# Designing a minibinder for Malassezia protein yippee-like

The target is protein yippee-like from Malassezia: MGWNQRVYLNSAQIYVCKNCKTHLATEANVISKDFSGKLGEAYLMWQVVNSEEDEFEEREMRTGKHVVCDIYCSRCRNYVGWKYCYAFLSSERYKEGKYLLEAARLTRSGYDRDDD

The starting design is a 93-residue minibinder: GILEEAREKVFRNLPRYVRRFAREFSGSAKNLAYKIAFASGDALVEQYANELNKRLGGEFSYAEIKEMAQDAFAEIFEELVPRAVEGLEELAK

In silico complex, binder last:
Amino acid sequence: MGWNQRVYLNSAQIYVCKNCKTHLATEANVISKDFSGKLGEAYLMWQVVNSEEDEFEEREMRTGKHVVCDIYCSRCRNYVGWKYCYAFLSSERYKEGKYLLEAARLTRSGYDRDDD
Amino acid sequence: GILEEAREKVFRNLPRYVRRFAREFSGSAKNLAYKIAFASGDALVEQYANELNKRLGGEFSYAEIKEMAQDAFAEIFEELVPRAVEGLEELAK
Repeated sequence: MGWNQRVYLNSAQIYVCKNCKTHLATEANVISKDFSGKLGEAYLMWQVVNSEEDEFEEREMRTGKHVVCDIYCSRCRNYVGWKYCYAFLSSERYKEGKYLLEAARLTRSGYDRDDD
Repeated sequence: GILEEAREKVFRNLPRYVRRFAREFSGSAKNLAYKIAFASGDALVEQYANELNKRLGGEFSYAEIKEMAQDAFAEIFEELVPRAVEGLEELAK
């Protein structure tokens, strides 16, 4: 994806792919930072851009069975997290349509980054 | 009851979803079967919750009724996906 629009950031930070700096999400997209992915700390997001979704798979989690698809940076194709597509337990349905991004695969673009 | 009617509708409509999705989308049978299940579920949950709300709206909140519909579909989902895979594989012959 060739889109490189930077939002003016007095109040917002942008999360970018750690490898290629493609924009993936804004700080405003964060629902929670209290999640865990395959690589450790992860963030639940309302929306992610510039990602490609893999095929659906059922995944057994501590919170029950879900259908997810892993997501990859659309530019460099590195794994960056997954999308929650379906939750079998009613208590988990708030995740449907939301994204999980691996903190280890992100860096911030803005005022607090070394390689900004 | 209402749940059995909902289940019968889903499986009665399944061949049409299989033919439509096989024609309109590409991908593995498994991947298409999930798309079929999602489309079926969205339609069913909306219709089923509306039916229950007409009959139970004075006794239950709409949120409670919608949760009942979602729970009913979760059972259908587990049977629906393998049946959709089977239908897609049969079409590929």

Every structure and every shift in binding described here comes from calculation, not experiment.

## Helix 3 and the target surface from Y86 to R93

What does F77M do, given that the binder's F77, on helix 3, rests against target residues V67, Y86 and F88?

Predicted binding is essentially unchanged, so the starting design remains the current lead. Methionine reaches the target's Y86 and F88 but not V67. Its flexible, nonpolar chain may be a passable substitute for the ring.

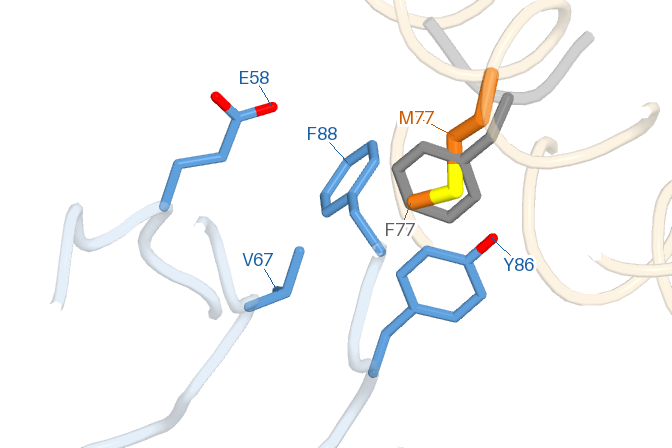
F77M beside target E58, V67, Y86 and F88, with the old side chain gray, the new one orange and target residues blue. Throughout, dashed lines are the polar contacts of just the one model drawn; the discussion ignores those that don't recur across predictions.

How does S40M+E78D fare, where the binder's S40, on helix 2, has no lasting target contact and its E78 leans on target F88?

This design scores above the start and becomes the current lead, carrying both swaps forward. M40 also stays off the target. D78 forms a salt bridge with target K65, despite sitting near the negative charge of target E58. Elsewhere, binder F73 comes to rest on target Y86. The new charge pair may help, but neither swap is tested alone.

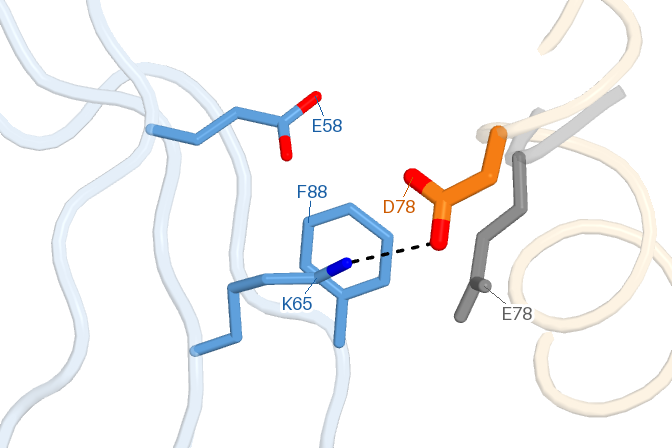
E78D with target residues E58, K65 and F88.

What about D71E+A74Y, which alters the helix 3 aspartate salt-bridged to target R93 and the alanine touching target F88?

The predicted loss is large. E71 keeps the salt bridge, while Y74 contacts target Y86 and R93 and hydrogen-bonds to target E96. However, binder E67 lets go of target S90, suggesting that the bulky tyrosine gains its contacts by shifting the helix.

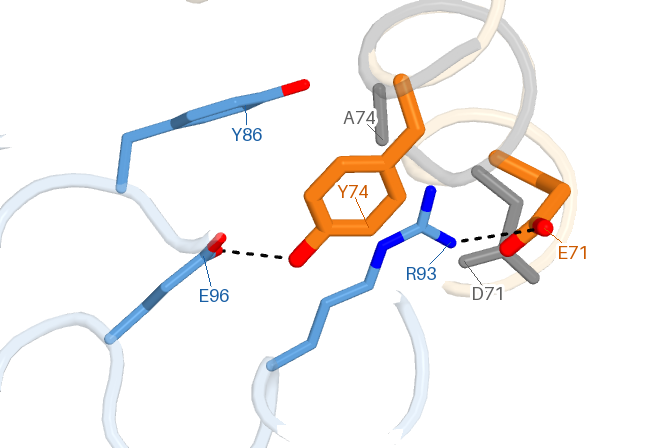
D71E+A74Y near target Y86, R93 and E96, with the old binder overlaid on the new pose.

What follows from F73A+D78E, when the binder's F73 lies on target Y86 and its D78 pairs with target K65?

The calculation disfavors this design. A73 only grazes Y86, whereas E78 holds the K65 salt bridge and regains target F88. Binder D71 also loses its bridge to target R93. The missing ring is a plausible cause, though the two effects cannot be separated.

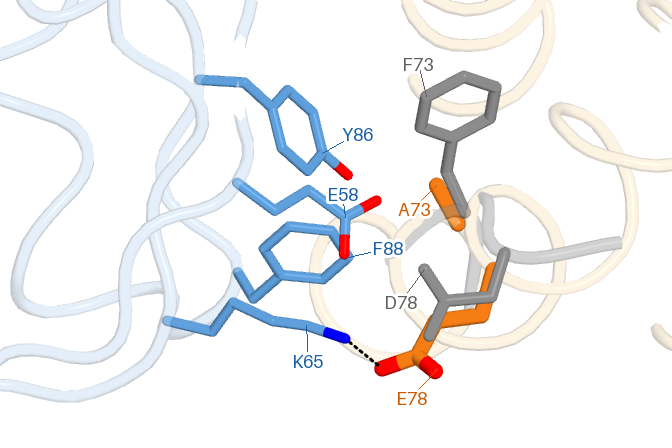
F73A+D78E with target E58, K65, Y86 and F88.

How does A74T+F77L compare, replacing the alanine beside target F88 and the ring spanning target V67, Y86 and F88?

It scores far below the current lead. T74 hydrogen-bonds to target Y86 and R93, but L77 misses V67, and the binder's F38 and E67 part from target C85 and S90, respectively. The added polar bonds apparently cannot make up for disturbed packing.

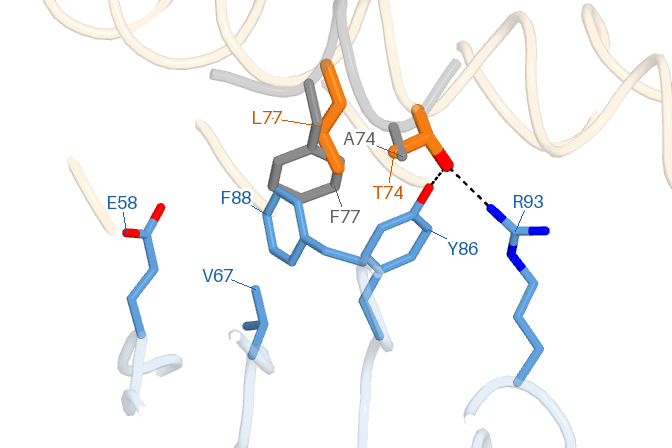
A74T+F77L among target E58, V67, Y86, F88 and R93.

Does it matter if Q70E puts a charge on the binder's Q70, which rests on target R93 and shares a backbone hydrogen bond with it?

The prediction hardly moves, and the swap is not kept. E70 forms a salt bridge with R93 and a hydrogen bond with target S90, while binder E67 loses its own bond to S90. These polar contacts seem to trade off evenly.

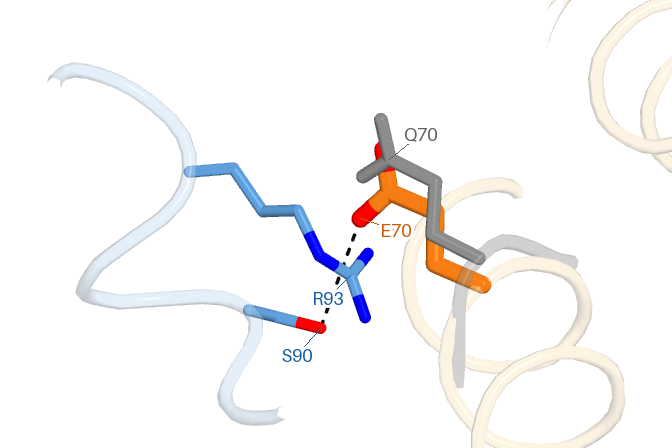
Q70E with target S90 and R93.

What happens with F77L alone, exchanging the ring that meets target V67, Y86 and F88?

The swap is predicted to diminish binding. Leucine retains Y86 and F88 but loses V67. Methionine loses that contact too, with no clear cost in the starting design, so leucine's branched shape may be the greater problem.

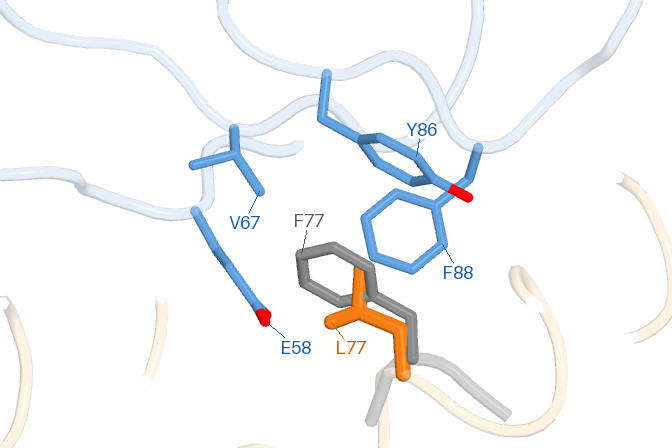
F77L beside target E58, V67, Y86 and F88.

And A74F+F77W, which enlarges both the alanine against target F88 and the ring against target V67, Y86 and F88?

This is a much poorer predicted binder. Both positions keep those partners, and W77 adds a hydrogen bond to target E58. Yet binder Q70 leaves target R93, and binder E67 no longer nestles against target S90. The combined bulk may pry that stretch of helix away.

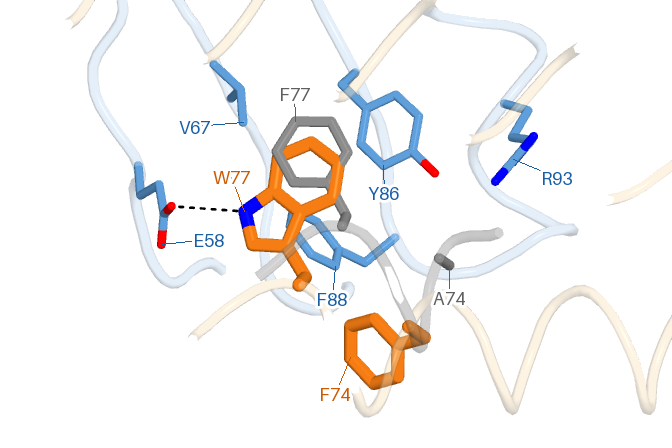
A74F+F77W with target E58, V67, Y86, F88 and R93.

## Helix 2 and the polar contacts of helix 3

What is the effect of F38A on helix 2, where the binder's F38 sits among target F56, V67, C85 and Y86?

The calculation strongly disfavors it and cannot place the binder on the target with confidence, so no new contacts can be described. The ring probably anchors the interface by filling a hydrophobic patch that alanine is too small to cover.

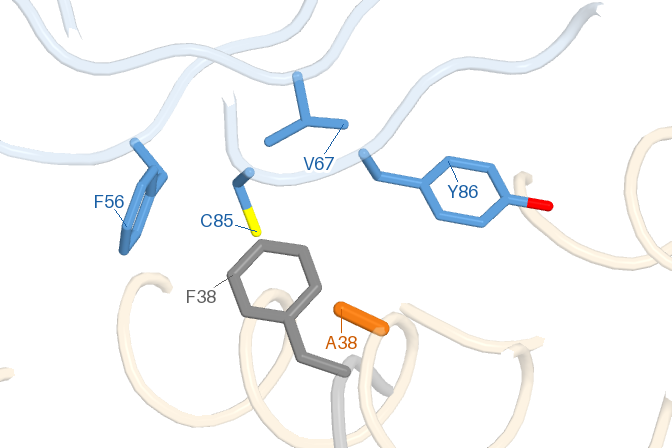
F38A with target F56, V67, C85 and Y86.

What does D71E do by itself, lengthening the binder aspartate that pairs with target R93?

It scores about level with the current lead, which stays in place. E71 gives up the salt bridge and only brushes target S90. That bridge therefore seems dispensable, and the large predicted loss with D71E+A74Y more likely stems from the tyrosine.

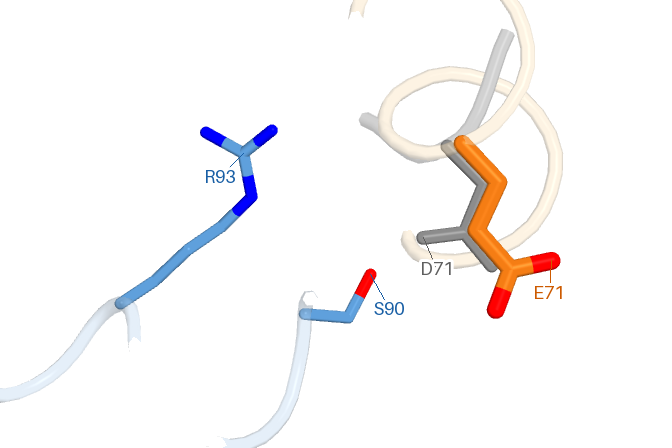
D71E beside target S90 and R93.

How about K35N+D71E, which changes the helix 2 lysine lying along target F56 as well as the aspartate bridged to target R93?

A large predicted loss results. N35 still touches F56, but E71 has no stable partner, and binder N31 loses its hydrogen bond to the F56 backbone. Since D71E alone is about neutral, suspicion falls on K35N or the combination. Lysine's long hydrocarbon stem may suit the target's ring better than a short amide does.

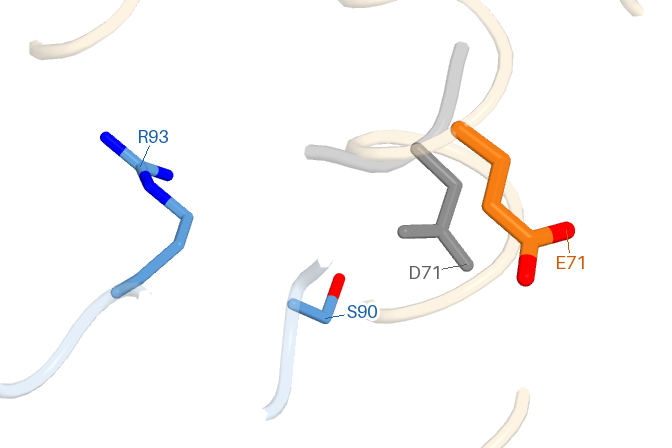
The D71E swap of this pair, with target S90 and R93.

Where does E67Y+F73L land, given that the binder's E67 hydrogen-bonds to target S90 and its F73 contacts target Y86?

It scores far below the current lead. Y67 makes only glancing contact with S90, while L73 stays against Y86. Losing either the hydrogen bond or the ring at 73 could be responsible, and this design cannot tell them apart.

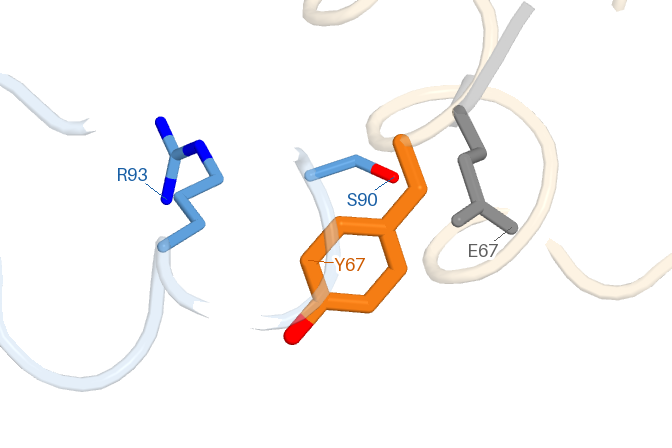
The E67Y swap of this pair, with target S90 and R93.

What if D71W puts a large aromatic group in place of the aspartate paired with target R93?

The result is a poorer predicted binder. W71 scarcely reaches R93, and binder N31 loses its hydrogen bond to the backbone of target F56. Because glutamate gives up the same salt bridge at no clear cost, tryptophan's bulk or lack of charge is the likelier explanation.

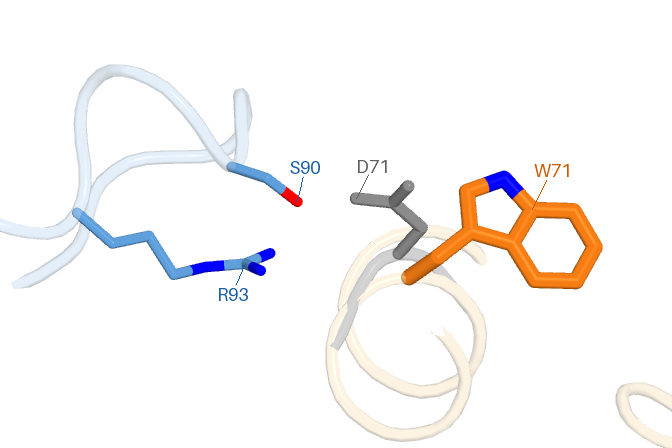
D71W near target S90 and R93.

## The rings of helix 3 and the surface of helix 2

How does F77I perform in place of the ring that covers target V67, Y86 and F88?

It brings a predicted loss. Like leucine, isoleucine keeps Y86 and F88 and falls short of V67. This supports the idea that branched aliphatic chains fit here less well than flat phenylalanine or pliable methionine.

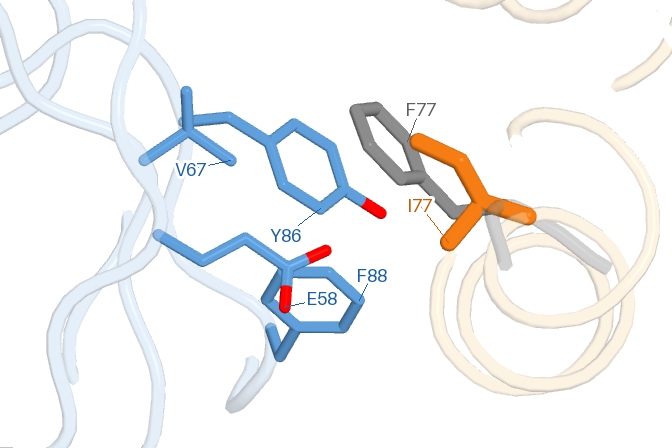
F77I with target E58, V67, Y86 and F88.

What comes of F73L alone, at the binder ring that lies against target Y86?

Binding is predicted to diminish sharply, enough to account for the E67Y+F73L result. L73 still touches Y86, but binder F38 no longer does, so leucine may upset the aromatic cluster. Size alone seems an unlikely reason, as the design carrying the smaller A73, alongside D78E, suffers less.

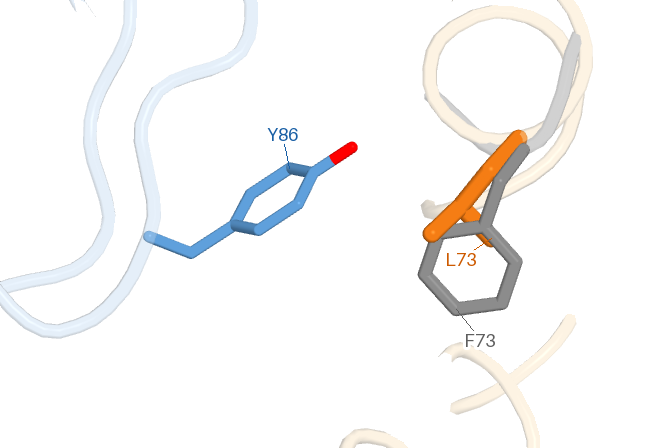
F73L beside target Y86.

What does A43E change, adding a charge at a helix 2 alanine with no regular target contact?

It is predicted to boost binding, and this design becomes the current lead. E43 makes no lasting contact with the target either, so the contacts do not explain the gain.

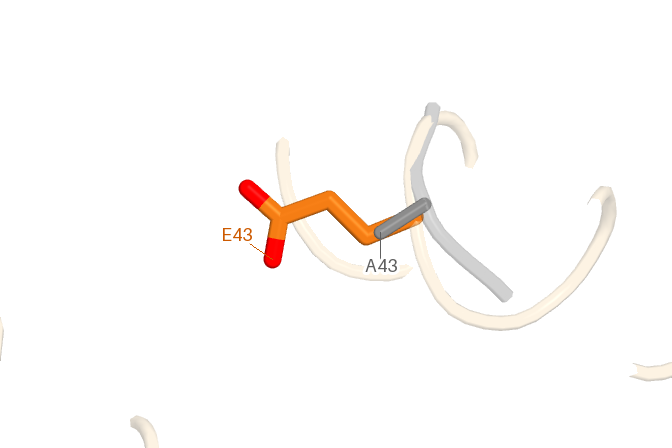
A43E, with no target residue near enough to be drawn.

## The interface as a whole

The best design overall carries S40M+A43E+E78D. It scores far above the start, and its interface is modelled with confidence.

Its sequence is: GILEEAREKVFRNLPRYVRRFAREFSGSAKNLAYKIAFAMGDELVEQYANELNKRLGGEFSYAEIKEMAQDAFAEIFDELVPRAVEGLEELAK

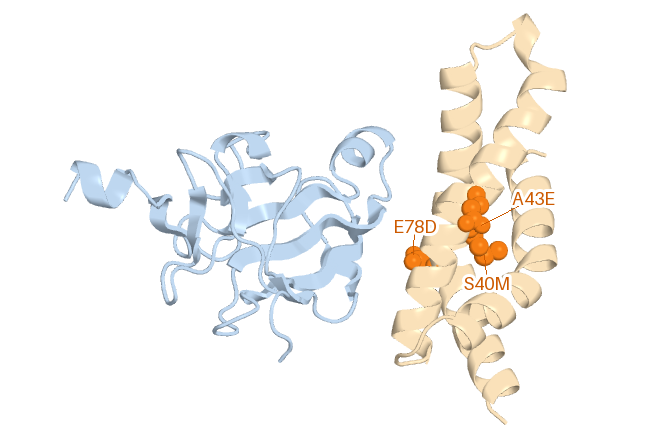
The final complex, with the target pale blue, the binder pale orange and the side chains from S40M+A43E+E78D as orange spheres.

What, then, does this target want from a binder?

The predictions favor a core of phenylalanines: binder F38 against target F56, V67, C85 and Y86, binder F73 against target Y86, and binder F77 across target V67, Y86 and F88. Methionine is tolerated at 77 in the starting design. Beside this core they favor a small alanine at binder position 74 and, less certainly, lysine at 35. The binder's N31 and Y34 hydrogen-bond to the target's F56 backbone and E58, respectively, but are never varied.

The polar contacts look more forgiving. Facing target S90 and R93, binder position 70 accepts glutamine or glutamate, and 71 accepts either acid. Aspartate at 78, paired with target K65, is favored together with methionine at 40, and glutamate is favored at 43.

The predictions argue against alanine at 38, leucine at 73, branched aliphatic chains at 77 and tryptophan at 71. They also warn against enlarging 74, although that is only tested in pairs. New hydrogen bonds do not rescue the designs that disturb the surrounding fit.